Side-chain substitutions at a nanobody interface with a DUF5655 protein

The nanobody covered a patch on the DUF5655 domain-containing protein from Xanthomonadaceae where a proline-bearing loop and the start of a strand lay beside a helix. The surface mixed nonpolar side chains with charged ones. All structures and binding effects described here were computed, not measured.

Target sequence: MPPVWICPDCGRTFNRANVRHSCGTGDRAAMLANKPANLVALYEELERTAKAYGDIEIVAKDRYALFRTTRIFADVVFMKDVLRLALQLDRVVEHPLFFKTVQDPRGRVQQVAKLHDLAELRAIEPYLRQAHRYATT

Starting nanobody: QWQLVESGGGLVQAGGSLRLSCTASGFTRRPSLSGWYRQTAGNEREWVAFIDNEGNTSYADSVKGRFTISRDNAKNTVYLQMNSLKPEDTAVYYCAAYVRESGKYYIYWGQGTPVTVSS

Residues were numbered sequentially along each chain, not by an antibody scheme. The target's loop carried Glu94, His95, Pro96 and Leu97, its strand Phe99, and its helix Ala119, Glu120, Arg122, Ala123, Pro126 and Tyr127. Each trial altered the working design, meaning the best nanobody so far.

The first trial changed leucine 33 to histidine and aspartate 52 to lysine. The leucine had rested against target Pro96 and Ala123, and the aspartate had hydrogen-bonded to target Tyr127. Predicted affinity fell sharply. No reliable binding pose emerged; either a more polar contact or the reversed charge could have been responsible.

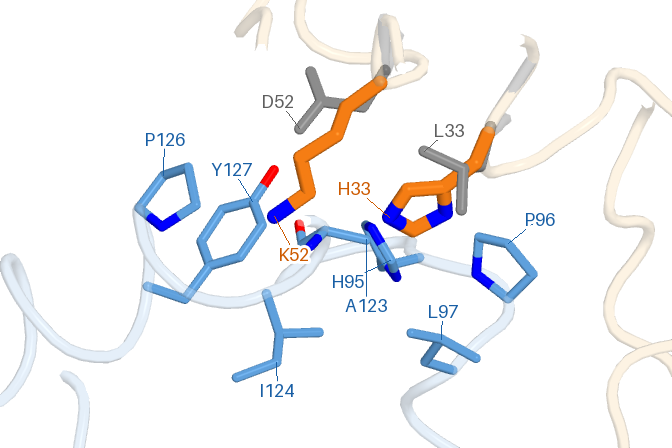
Leucine 33 to histidine and aspartate 52 to lysine, overlaid on the earlier pose, with old side chains gray, new ones orange and target residues, including Pro96, Ala123 and Tyr127, blue. These views use one predicted model apiece and draw its polar contacts as dashes; the text counts only contacts that most of the models share.

The second trial changed arginine 100 to tryptophan in CDR3, where the arginine had touched target Pro96 and Phe99 and hydrogen-bonded to the Pro96 backbone. The variant was predicted to bind far worse than the working design. Its placement was uncertain, perhaps because the rigid indole did not fit.

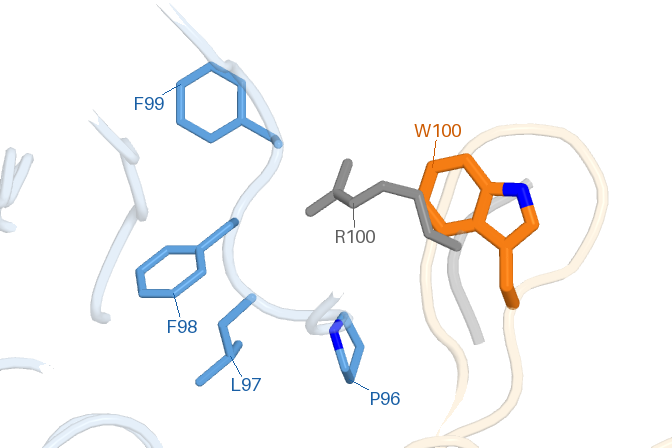
Arginine 100 to tryptophan, beside target Pro96 and Phe99.

Serine 32 to phenylalanine was modelled next, at a CDR1 position that had only grazed target Pro96. It appeared to impair binding severely. No dependable pose was obtained, and the ring may have crowded the target loop.

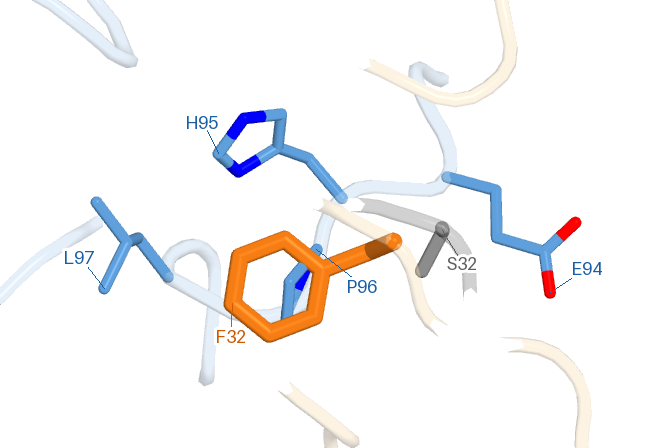
Serine 32 to phenylalanine, overlaid on the earlier pose near target His95 and Pro96.

As for serine 32 to glycine, at the same glancing contact, the binder ended up with much stronger predicted binding. Gly32 only brushed target His95 and Pro96, but the neighbouring Leu33 gained contact with target His95. Removing the side chain probably let CDR1 settle against the loop. This variant became the working design.

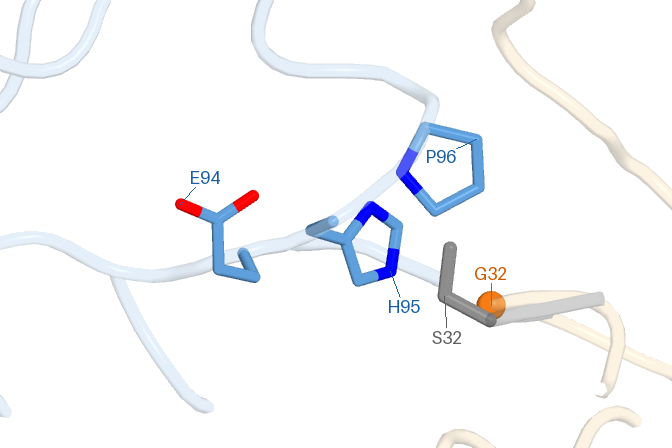
Serine 32 to glycine, beside target Glu94, His95 and Pro96.

The fifth trial changed tyrosine 98 to tryptophan, enlarging a CDR3 ring that had lain against target Pro96. Predicted affinity stayed about level, and Tyr98 was retained. Tryptophan kept the proline contact, while changes elsewhere may have cancelled out: binder Arg100 traded target Pro96 for a salt bridge to Glu94, binder Tyr105 reached target His95, and binder Leu33 lost target Ala123.

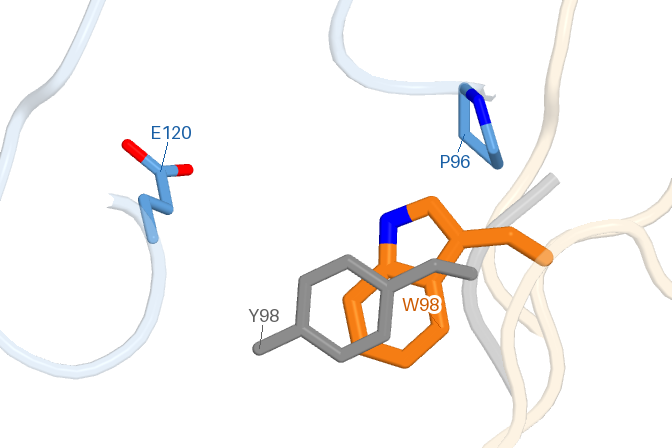
Tyrosine 98 to tryptophan, near target Pro96 and Glu120.

The sixth trial combined glycine 32 to serine with asparagine 56 to histidine. The glycine had skimmed target His95 and Pro96, while the CDR2 asparagine had touched target Pro126 and hydrogen-bonded to Tyr127. The pair was predicted to bind far worse. His56 kept those interactions and added packing against Tyr127, whereas Ser32 grazed only Pro96. Given the fourth trial, serine was the likelier cause.

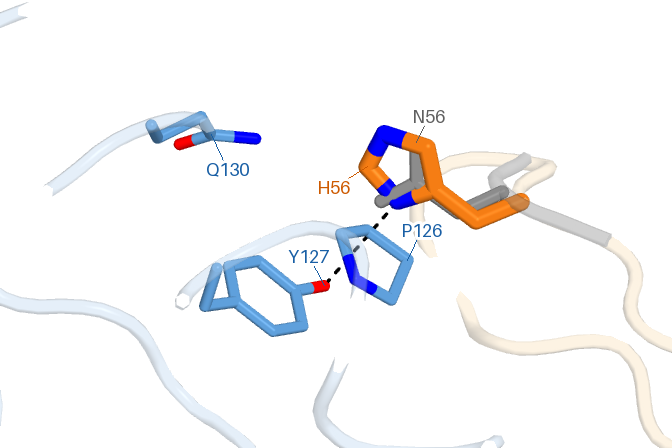
Asparagine 56 to histidine, beside target Pro126 and Tyr127.

Aspartate 52 to threonine replaced a CDR2 residue that now touched target His95 as well as bonding to Tyr127. In the model, it appeared to weaken binding greatly. The variant could not be placed reliably; a short, branched alcohol was presumably a poor stand-in for the carboxylate.

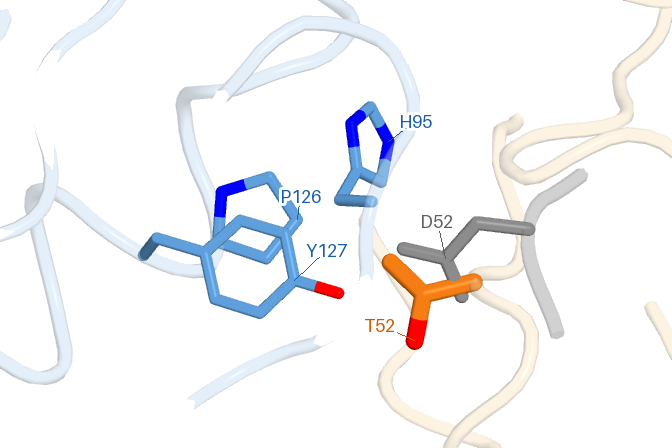
Aspartate 52 to threonine, near target His95 and Tyr127.

With arginine 100 to leucine, which replaced the side chain lying on target Pro96 and Phe99 and bonded to the proline's backbone, the binder ended up with better predicted binding. Leucine lost the hydrogen bond but kept both packing contacts, and binder Tyr105 gained packing against target Glu120. A compact aliphatic group probably suited these two rings better than charged arginine or bulky tryptophan. Leu100 was carried forward.

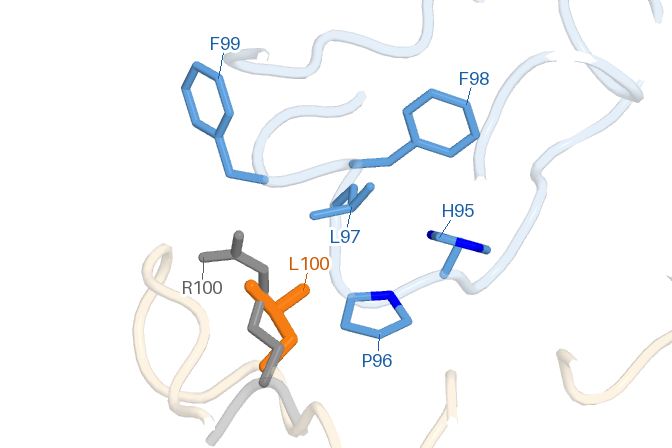
Arginine 100 to leucine, beside target Pro96 and Phe99.

The ninth trial changed glycine 103 to methionine, where CDR3 had scarcely reached target Phe99. Computed affinity held roughly steady, so the glycine stayed. Methionine did lie against Phe99, but the cost of ordering a flexible side chain may have offset the contact.

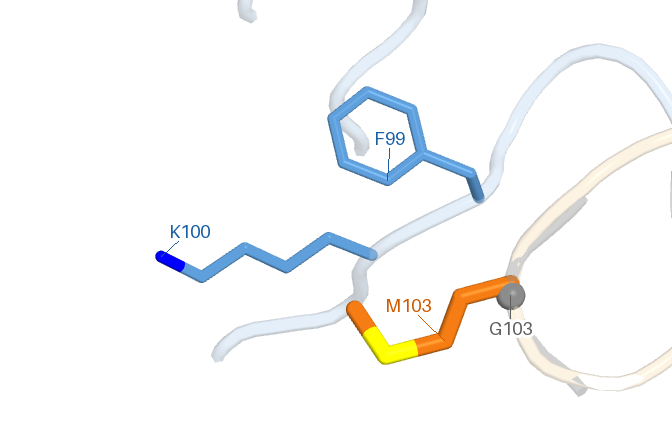
Glycine 103 to methionine, near target Phe99 and Lys100.

The tenth trial paired valine 99 to proline with leucine 100 to arginine. The valine had lightly touched target Pro96, and the leucine had covered target Pro96 and Phe99. Against the working design, the pair was expected to bind much worse. Binder Pro99 made no persistent contact, and Arg100 formed a salt bridge with target Glu94. Binder Tyr105 met target His95 but lost Leu97 and its hydrogen bonds to His116 and Glu120. Proline may have reshaped CDR3, although its effect was not separated from the loss of leucine.

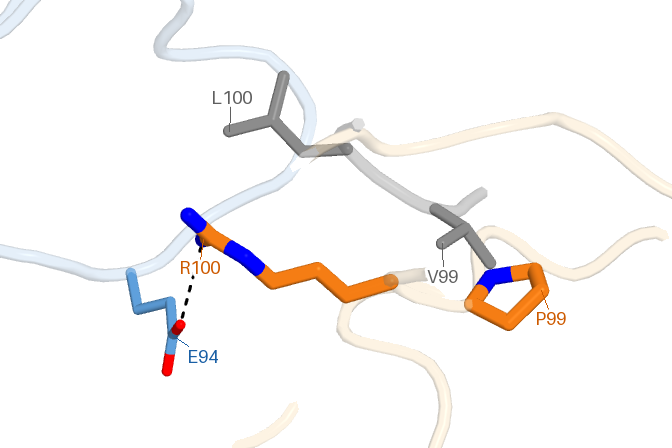
Valine 99 to proline and leucine 100 to arginine near target Glu94, with the old binder overlaid on the new pose.

Aspartate 52 to leucine was then modelled, again replacing the partner of target His95 and Tyr127. It appeared to impair binding severely. No trustworthy pose resulted. Leucine resembles aspartate in shape but cannot accept a side-chain hydrogen bond, which suggested that the site depended on the carboxylate's chemistry.

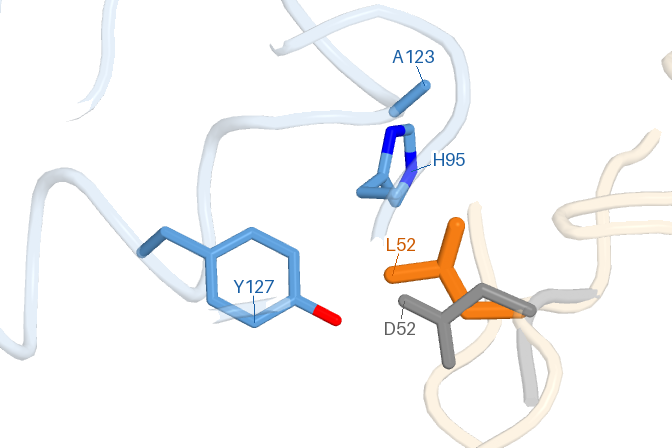
Aspartate 52 to leucine, overlaid on the earlier pose near target His95, Ala123 and Tyr127.

The twelfth trial joined phenylalanine 50 to glycine with leucine 100 to tryptophan. The phenylalanine had covered target Ala119 and Ala123, and the leucine target Pro96 and Phe99. The binder ended up with far weaker predicted binding, and its pose was unresolved. Tryptophan had already been unfavourable alone, so any further cost of uncovering the alanines remained unknown.

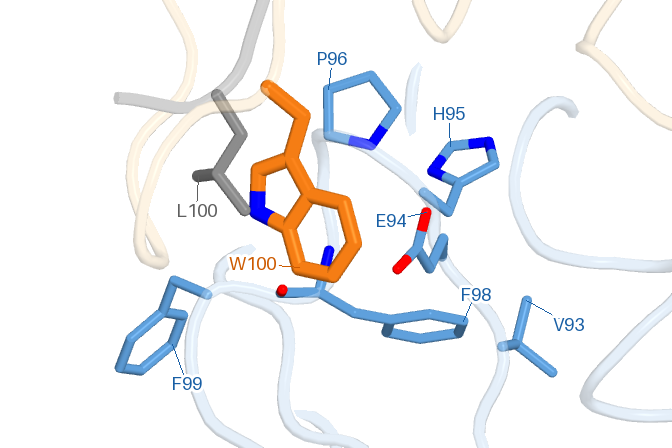
Leucine 100 to tryptophan, overlaid on the earlier pose near target Pro96 and Phe99.

Tyrosine 105 to serine removed a CDR3 ring that had contacted target Pro96, Leu97, His116 and Glu120, hydrogen-bonding to the latter two. Predicted affinity stayed about level, and the substitution was not kept. Serine bonded to the target's Pro96 backbone, binder Leu33 and Tyr98 reached target Leu97, and Tyr98 bonded to target Glu120. These neighbours seemingly compensated for the missing ring.

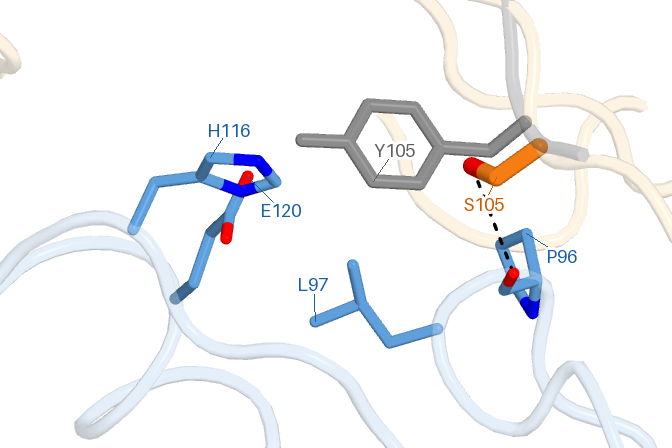
Tyrosine 105 to serine, near target Pro96, Leu97, His116 and Glu120.

The fourteenth trial combined serine 34 to methionine with tyrosine 105 to lysine. The CDR1 serine had made no lasting target contact, while the tyrosine had spanned loop and helix as just described. The pair was predicted to bind better than the working design. Lys105 hydrogen-bonded to target His116 and formed a salt bridge with Glu120, binder Tyr98 gained target Leu97, and Met34 still lacked a stable target contact. Charge pairing was a plausible explanation, but an indirect contribution from methionine could not be excluded. Both substitutions were carried forward.

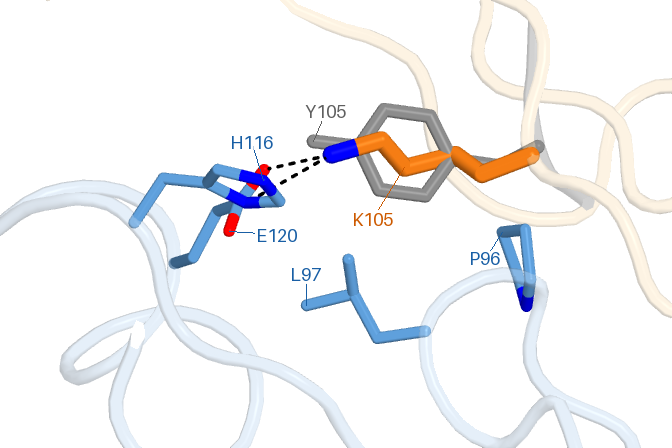
Tyrosine 105 to lysine, beside target His116 and Glu120.

Asparagine 56 to histidine was next modelled alone, replacing the residue that touched target Pro126 and bonded to Tyr127. It appeared to leave binding essentially unaffected and was not adopted. Histidine lay against both rings without the hydrogen bond, perhaps an even exchange. This also pointed to serine as the cause of the sixth trial's decline, although the background differed.

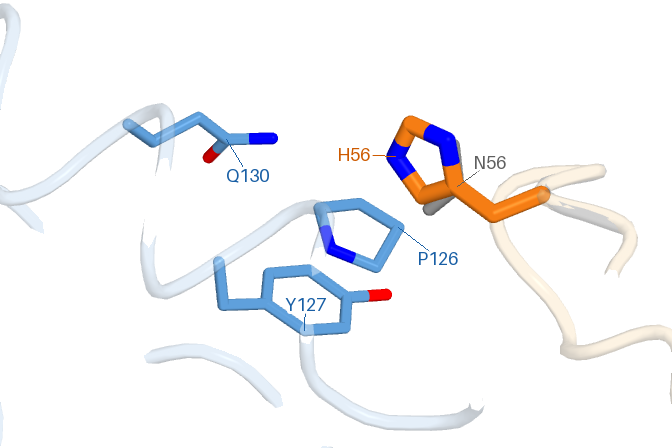
Asparagine 56 to histidine, near target Pro126, Tyr127 and Gln130.

The best design overall came from the fourteenth trial and differed from the start by Gly32, Met34, Leu100 and Lys105. Its interface was modelled with confidence, and its predicted binding was far better than that of the starting nanobody.

Final nanobody: QWQLVESGGGLVQAGGSLRLSCTASGFTRRPGLMGWYRQTAGNEREWVAFIDNEGNTSYADSVKGRFTISRDNAKNTVYLQMNSLKPEDTAVYYCAAYVLESGKKYIYWGQGTPVTVSS

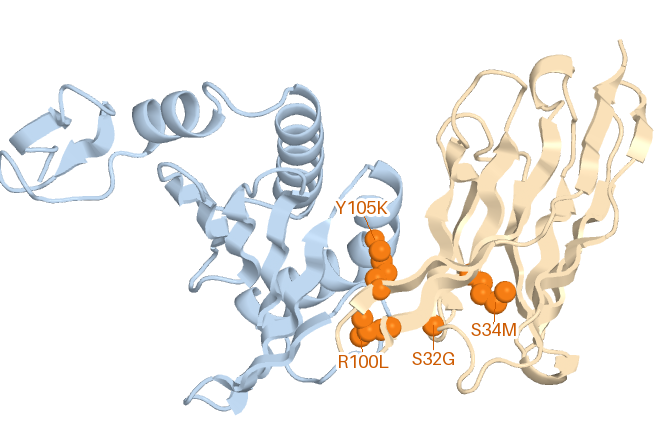
The final complex, with the target pale blue, the binder pale orange and side chains that differ from the start as orange spheres.

Taken together, the predictions favoured close nonpolar packing around target Pro96, supplied by binder Leu33, an aromatic residue at position 98 and a medium-sized aliphatic one at 100, with glycine at 32. They also favoured binder Asp52 facing target Tyr127, and Lys105, tested only with Met34, facing target His116 and Glu120. Binder Trp47 and Phe50 covered the helix, and Arg29 and Glu54 paired with target Glu94 and Arg91 respectively, although none of these four was varied alone. Binder positions 56, 98, 103 and 105 each tolerated a single substitution without clear gain. The predictions argued against serine or phenylalanine at 32, replacing the carboxylate at 52, tryptophan at 100, and proline at 99 together with arginine at 100.